# Fitting a minibinder to a 2Fe-2S ferredoxin

Carboxylates are well solvated in water, so a protein that covers them must replace the interactions it takes away. That is the problem posed by this site on a 2Fe-2S ferredoxin from Pseudomonadota, where aspartates and glutamates lie among a few hydrophobic side chains. All structures and binding effects here are predictions from modelled interfaces, not measurements.

Target sequence: MPKLLVRKHELICPHEVILDVNEGDNLCEVLLKNEINIEHACEMSRACTTCHVVLRAGFNSVVAPEEDEEDLLDRAWGLEAESRLSCQVIVGKEDLEIEIPKYTINHARE

Starting binder, 92 residues: SRYLPIMRIALKQSKMAFKERIPFVYVRANANDALSFNGMLMTRDLLRSLGFEVESEEEGGIIELIIKLDFKEAPFQIRKLERAYLEEKRRQ

Folding the sequences together gives this model.
């Protein structure tokens, strides 16, 4: 039974959370069921896809994104190489660690 | 290798930064994932070969490309990057 580690996010997940999940679970649905309101972070960004997360561990254990997901991600603020739309992520056999992006503009980092 | 998706990020972010007059682009990936790490190094080397000023830094398990845009050269460099991306996409 894989574990899902959700890193601290000041507004959406104020303390690190570890959840027991099942292979085949939809990542976004797991988060919402556990009171981690991912859609709230997206509303705060105004330009984001609604469920953007970064897979800090386990990125290669899930099915790769399709081109339409990549097209949506192109517009996401805080985009990284391991960024996914959580509504498109199906839990695989391995543990996952995710980070919910803070609201940012993809400019020069300070 | 995650070369193609990382090239895509570099291309799209460079286009956006040029349009918005932002002089730096940052591309970040997991340094501990071999596919991402290799894709980042390949993308760095491609960008340098196209004339981009780019450095790579590694800290805290993250590899980061720091791309400094020269706004006079950037349109030509971005055009070359787009051609390279489309060629790589066609090959795969």
């Amino acid at each position: 039974m894989p574990k899902l580690l959700v890193r601290k996010h000041e507004l959406i997940c104020p303390h690190e959370v570890i959840l027991d999940v099942n292979e085949g679970d939809n990542l976004c649905e797991v988060l919402l069921k556990n009171e981690i309101n991912i859609e709230h972070a997206c509303e705060m960004s105004r330009a984001c896809t609604t469920c953007h997360v970064v897979l800090r561990a386990g990125f290669n254990s899930v099915v790769a994104p399709e081109e339409d997901e990549e097209d949506l991600l192109d517009r996401a603020w805080g985009l990284e190489a391991e960024s996914r739309l959580s509504c498109q992520v199906i839990v695989g056999k391995e543990d996952l660690e995710i980070e919910i992006p803070k609201y940012t503009i993809n400019h020069a980092r300070e | 290798s995650r070369y193609l998706p990382i090239m895509r990020i570099a291309l799209k972010q460079s286009k956006m930064a040029f349009k918005e007059r932002i002089p730096f682009v940052y591309v970040r990936a997991n340094a501990n994932d071999a596919l991402s790490f290799n894709g980042m190094l390949m993308t760095r080397d491609l960008l340098r070969s196209l004339g981009f000023e780019v450095e790579s830094e590694e800290e805290g398990g993250i590899i980061e490309l720091i791309i400094k845009l020269d706004f006079k050269e950037a349109p030509f460099q971005i055009r070359k990057l787009e051609r390279a991306y489309l060629e790589e996409k066609r090959r795969q």

The binder's first helix lies against the target's acidic E70–D74 stretch and the loop that follows, while its first strand meets target E80–E82. Substitutions are always in the binder, and each design is made from the running best, initially the starting sequence.

## Design 1: K12R+R28F

Binder K12, in the first helix, packs against target D74. Binder R28, in the first strand, rests on target E80, pairs backbone to backbone with A81 and lies near the like-charged R109. The predicted binding outcome, against the running best, is a large loss. No reliable pose emerges, and the pair alone cannot show which substitution is responsible.

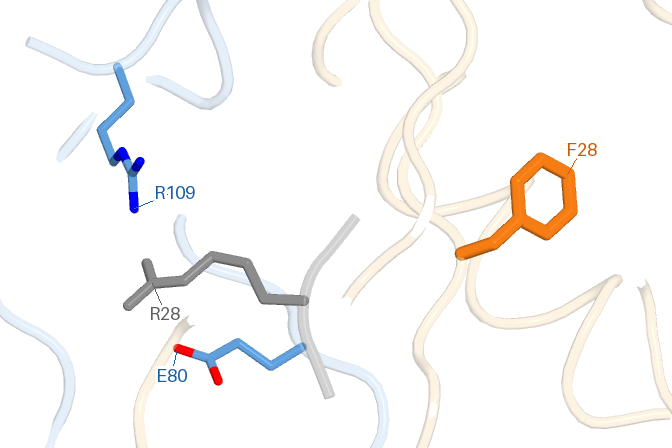
R28F laid onto the earlier design's pose near target E80 and R109, with the old side chain gray, the new one orange and target residues blue. Here and below, any dashes link polar atoms that lie close in one sampled model; the text counts only contacts that most of the models share.

## Design 2: K12R

Here only the lysine against target D74 changes. The predicted effect on affinity is detrimental, again without a dependable pose. Arginine keeps the charge, so its broader guanidinium group may be the difficulty. The steeper loss in design 1 suggests that R28F added harm.

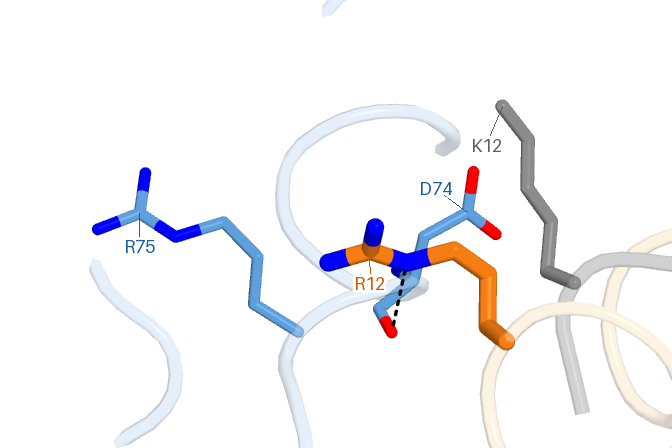
K12R beside target D74 and R75.

## Design 3: K12N

The same lysine on target D74 becomes a short, neutral amide. Computationally, this binder compares favorably with the running best, and K12N is carried forward. N12 both packs on D74 and hydrogen-bonds to it, and binder M16 gains contact with target R75. The amide probably suits the spacing here, letting the helix settle against the target.

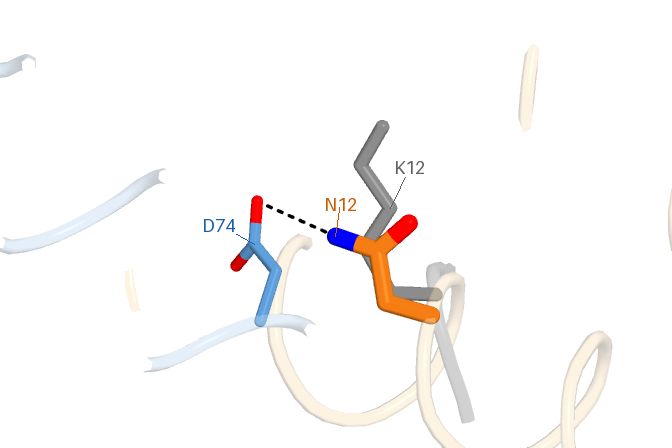
K12N beside target D74.

## Design 4: F24Y

Binder F24, in the first strand, only grazes target N106. The predicted outcome of adding a hydroxyl is a wash, and F24 stays. Tyrosine brushes target N106 and H107, apparently too lightly to matter.

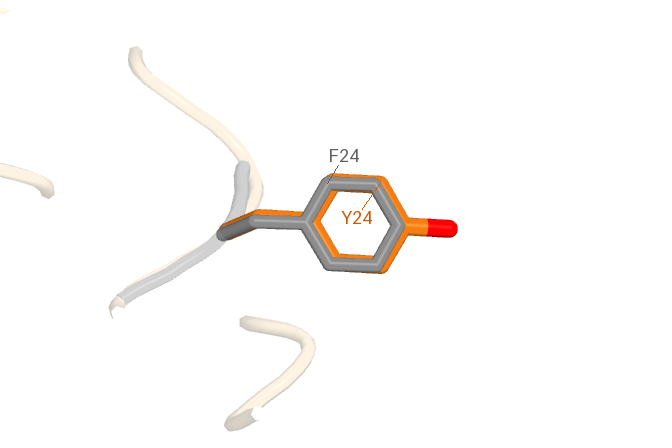
F24Y, with no target residue close enough to be drawn.

## Design 5: M16Y

Binder M16, in the first helix, packs against target R75 and W77. The expected effect on affinity is strongly detrimental, and the complex cannot be placed with confidence. A flexible methionine can mold itself to these large side chains, whereas a rigid ring may not fit.

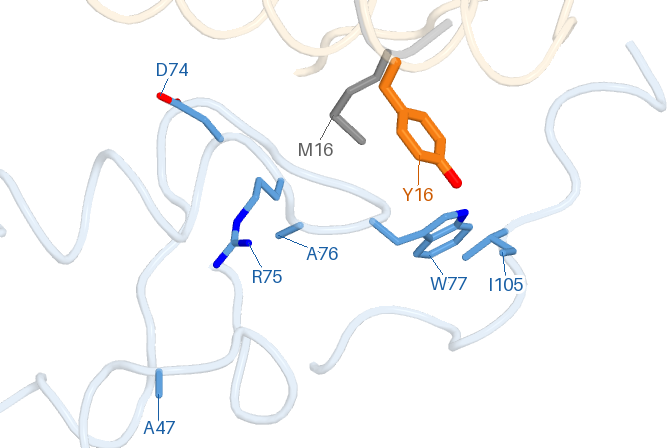
M16Y among target residues including D74, R75, A76 and W77.

## Design 6: R2D+R8K

Both positions lie in the first helix. Binder R2 packs on target F59 and hydrogen-bonds to the A81 backbone, while binder R8 forms salt bridges with target E67, E70, D71 and D74. In the computation, this binder compares very unfavorably with the running best and finds no convincing pose. Aspartate brings negative charge to an acidic surface, and lysine can bridge fewer partners than arginine, so either could be at fault.

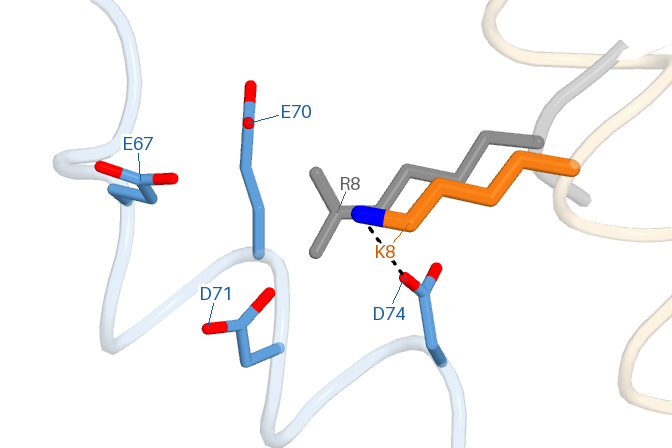
R8K with target E67, E70, D71 and D74.

## Design 7: N12Y+A17I

Binder N12 hydrogen-bonds to target D74, while A17, on the same helix, has no lasting target contact. The modelled outcome is a large loss, with no trustworthy pose. Tyrosine may crowd D74, or the β-branched isoleucine may disturb the helix, but the effects cannot be separated.

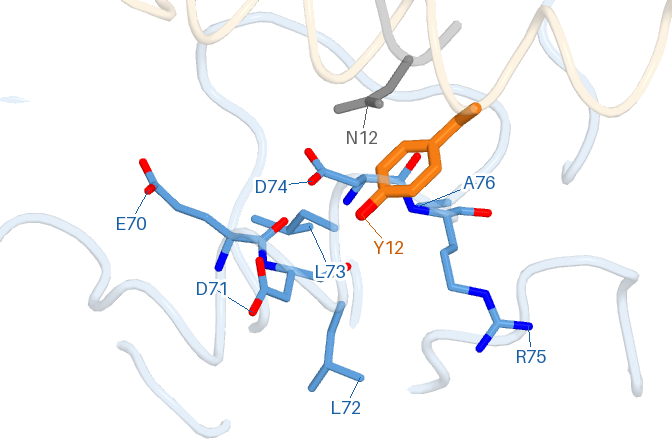
N12Y laid onto the earlier design's pose, near target residues E70 to A76.

## Design 8: F18Y+Y26S

Neither binder F18, in the first helix, nor Y26, in the first strand, steadily touches the target in the running best. The predicted effect on affinity is beneficial, and both substitutions are kept. Y18 remains out of contact, and S26 just brushes target H107. Binder R28, however, gains a salt bridge to target E80 and no longer lies near R109. The benefit may therefore be indirect, and neither substitution can be credited alone.

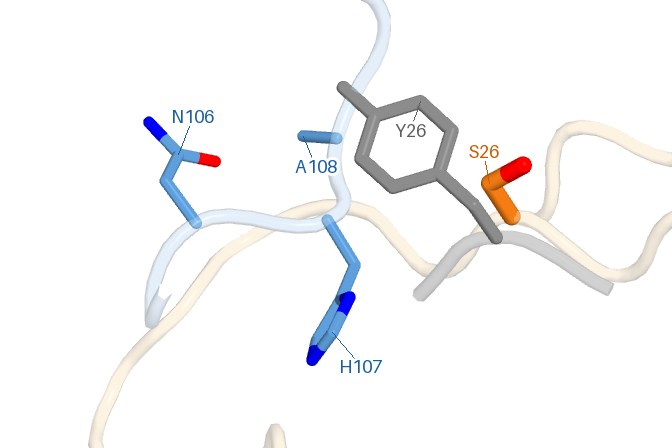
Y26S near target N106, H107 and A108.

## Design 9: N12R

Binder N12 packs on and hydrogen-bonds to target D74. Computationally, the arginine version binds far less favorably than the running best, even though R12 packs on D74 and forms a salt bridge with it. The contacts do not explain the loss, but it agrees with design 2: the guanidinium seems to fit poorly here.

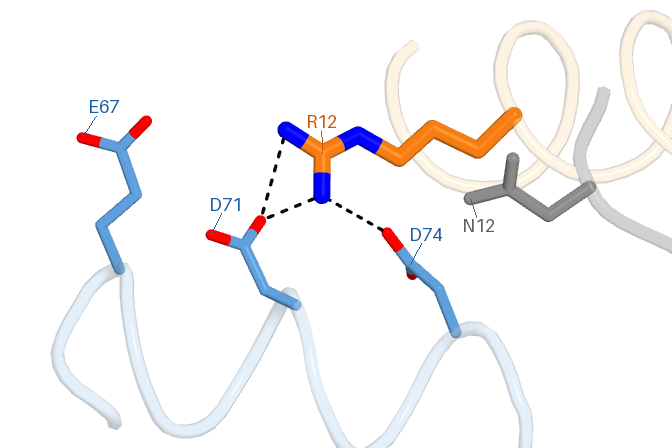
N12R with target E67, D71 and D74.

## Design 10: R28K

Binder R28 now packs and forms a salt bridge with target E80, pairs with the A81 backbone and sits near the like-charged R56. The predicted outcome for lysine is a wash, so arginine stays. K28 keeps the packing and backbone pairing but loses both the salt bridge and the approach to R56. Those changes may offset each other.

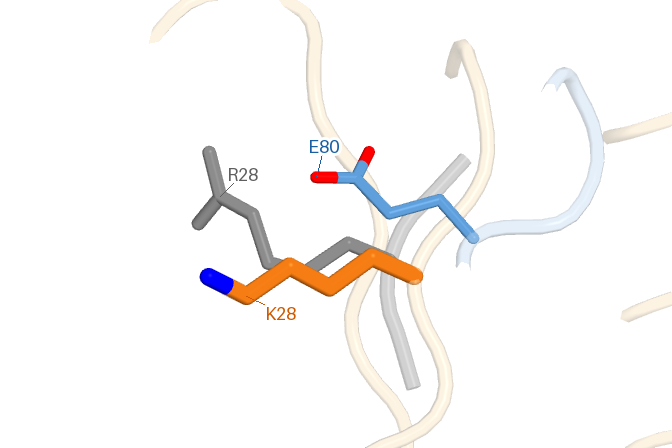
R28K beside target E80.

## Design 11: R28Q

The same arginine on target E80 becomes a neutral glutamine. The computed effect on affinity is strongly detrimental. Q28 retains the same contacts with E80 and A81 as lysine did, so these cannot account for the difference. The likely cause is the missing positive charge, which can attract nearby carboxylates even without a direct salt bridge.

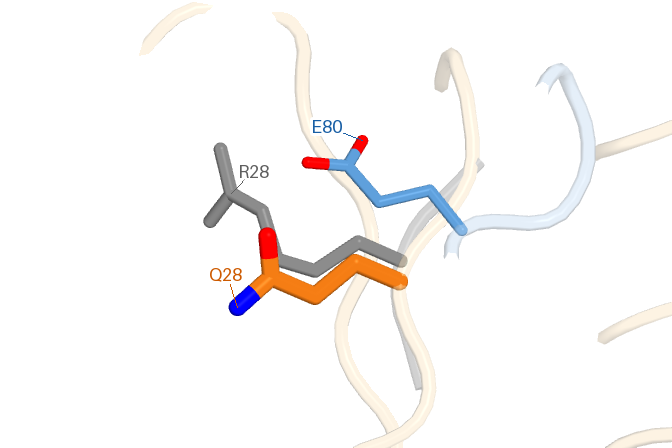
R28Q beside target E80.

## Design 12: P5R

Binder P5, early in the first helix, makes no persistent contact with the target. In the model, the arginine variant binds far more favorably than the running best, which it replaces. R5 forms a salt bridge with target E70 and hydrogen-bonds to the backbone of A81 and S83.

Its neighbors adjust: binder R2 trades the target A81 backbone for N60, R8 gives up its salt bridge to E70, and I9 leaves A81. The gain probably arises because a long side chain rich in hydrogen-bond donors can engage a carboxylate and backbone carbonyls together.

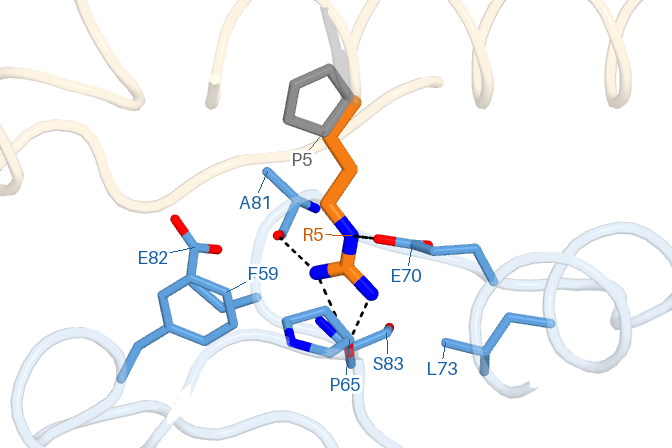
P5R among target residues including E70, A81 and S83.

## Design 13: R2Y+R28Y

Binder R2 packs on target F59 and hydrogen-bonds to N60, and binder R28 holds target E80 and A81. The predicted outcome is a large loss, and no pose is well supported. Removing the charge at position 28 could suffice, as design 11 suggests, so the contribution of R2Y is unknown.

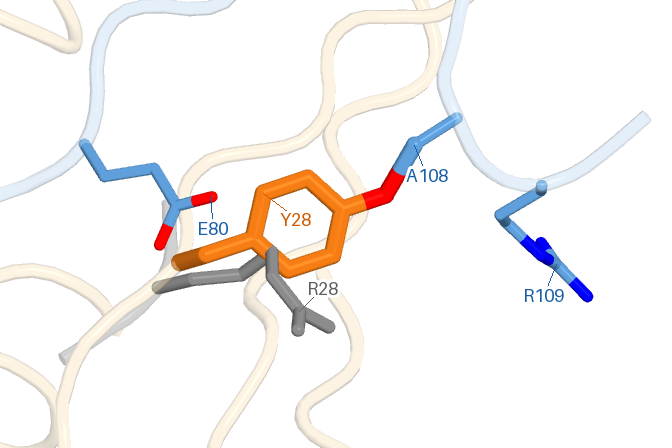
R28Y near target E80, A108 and R109.

## Design 14: R2P

Only the arginine against target F59 and N60 changes. The expected effect on affinity is strongly detrimental. P2 makes no stable target contact, and binder I6 loses its packing on target A81. Proline lacks arginine's reach and donor groups, so this end of the helix probably loses its anchor.

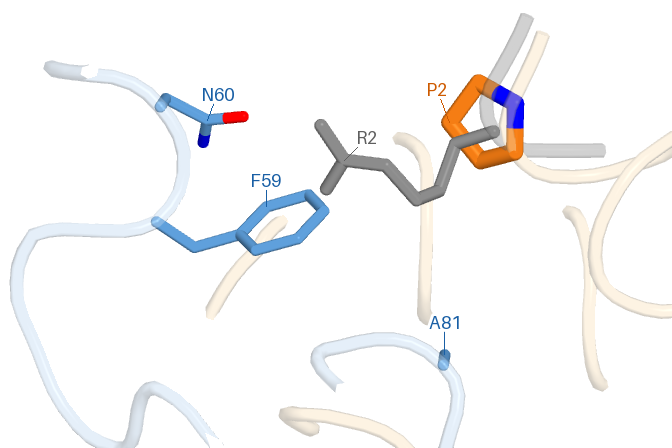
R2P with target F59, N60 and A81.

## Design 15: R5K+D33F

Binder R5 links target E70 to the A81 and S83 backbone, and D33, in a binder loop, hydrogen-bonds to target N60. Computationally, this binder compares very poorly with the running best. K5 keeps the salt bridge but not the backbone bonds, while F33 exchanges its hydrogen bond for packing on target F59 and E82. Binder R2 returns from target N60 to A81, and I9 replaces I6 against A81. The lost hydrogen bonds plausibly matter, though neither substitution is isolated.

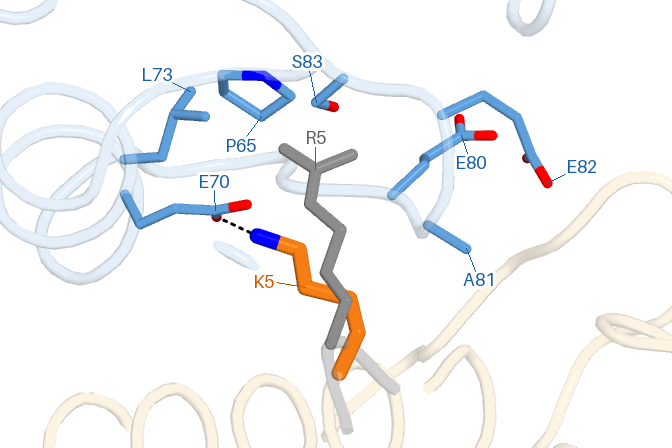
R5K among target residues including E70, A81 and S83.

## Design 16: R5N

The arginine spanning target E70, A81 and S83 becomes asparagine. The modelled outcome is a large loss. N5 bonds only to the A81 backbone, and binder R8 shifts a salt bridge from target E67 to E70. Asparagine also replaces the original proline, so arginine's advantage seems to lie in its reach and charge rather than simply in removing proline.

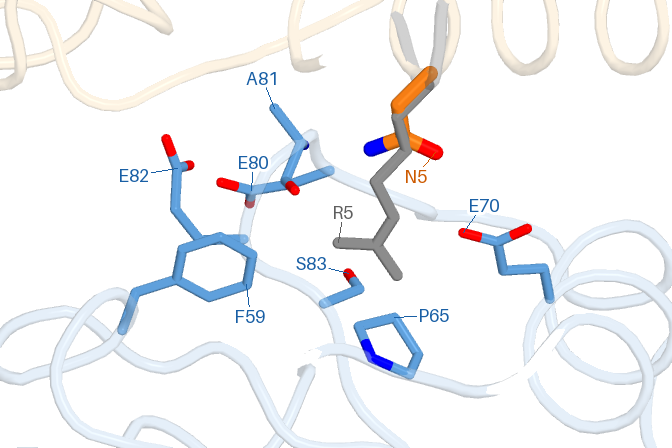
R5N among target residues including E70, A81 and S83.

## Design 17: N12K

Binder N12, hydrogen-bonded to target D74, reverts to lysine. No appreciable effect on affinity is expected, and N12 stays. K12 forms a salt bridge with D74 while binder R8 loses its packing there, perhaps an even exchange. The advantage of asparagine in design 3 thus appears to depend on the surrounding sequence.

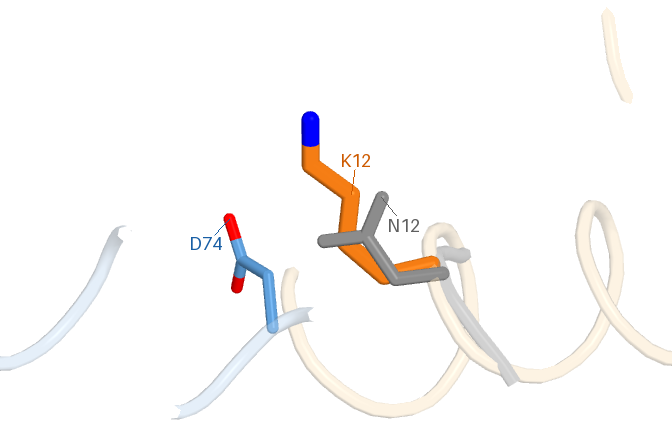
N12K beside target D74.

## What the target asks of a binder

The best binder overall is design 12, carrying P5R+K12N+F18Y+Y26S. It is predicted to bind far better than the starting sequence, with a confidently modelled interface.

Final sequence: SRYLRIMRIALNQSKMAYKERIPFVSVRANANDALSFNGMLMTRDLLRSLGFEVESEEEGGIIELIIKLDFKEAPFQIRKLERAYLEEKRRQ

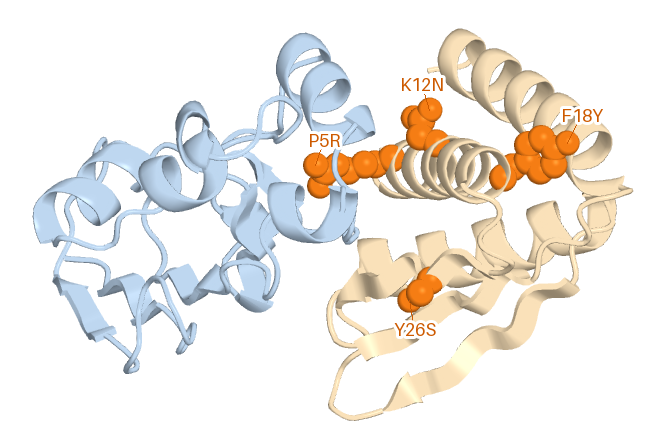
The final complex, with the target pale blue, the binder pale orange and the side chains that differ from the start as orange spheres.

The predictions favor an arginine-rich first helix. Binder R5 joins target E70 to the A81 and S83 backbone, and R2 covers target F59 and N60. Binder R8 engages target E67, D71 and D74, although it was never changed alone. Further along, position 12 favors asparagine, or lysine in the final context, against target D74, and position 16 favors methionine over tyrosine against target R75 and W77. On the binder's strand, position 28 needs a positive side chain, arginine or lysine, beside target E80, while peripheral position 24 accepts phenylalanine or tyrosine.

The same predictions argue against arginine at binder position 12, proline at 2, a shorter side chain at 5, tyrosine at 16 and loss of charge at 28. On this acidic surface, positive charge appears to help only where the side chain's length and shape also fit.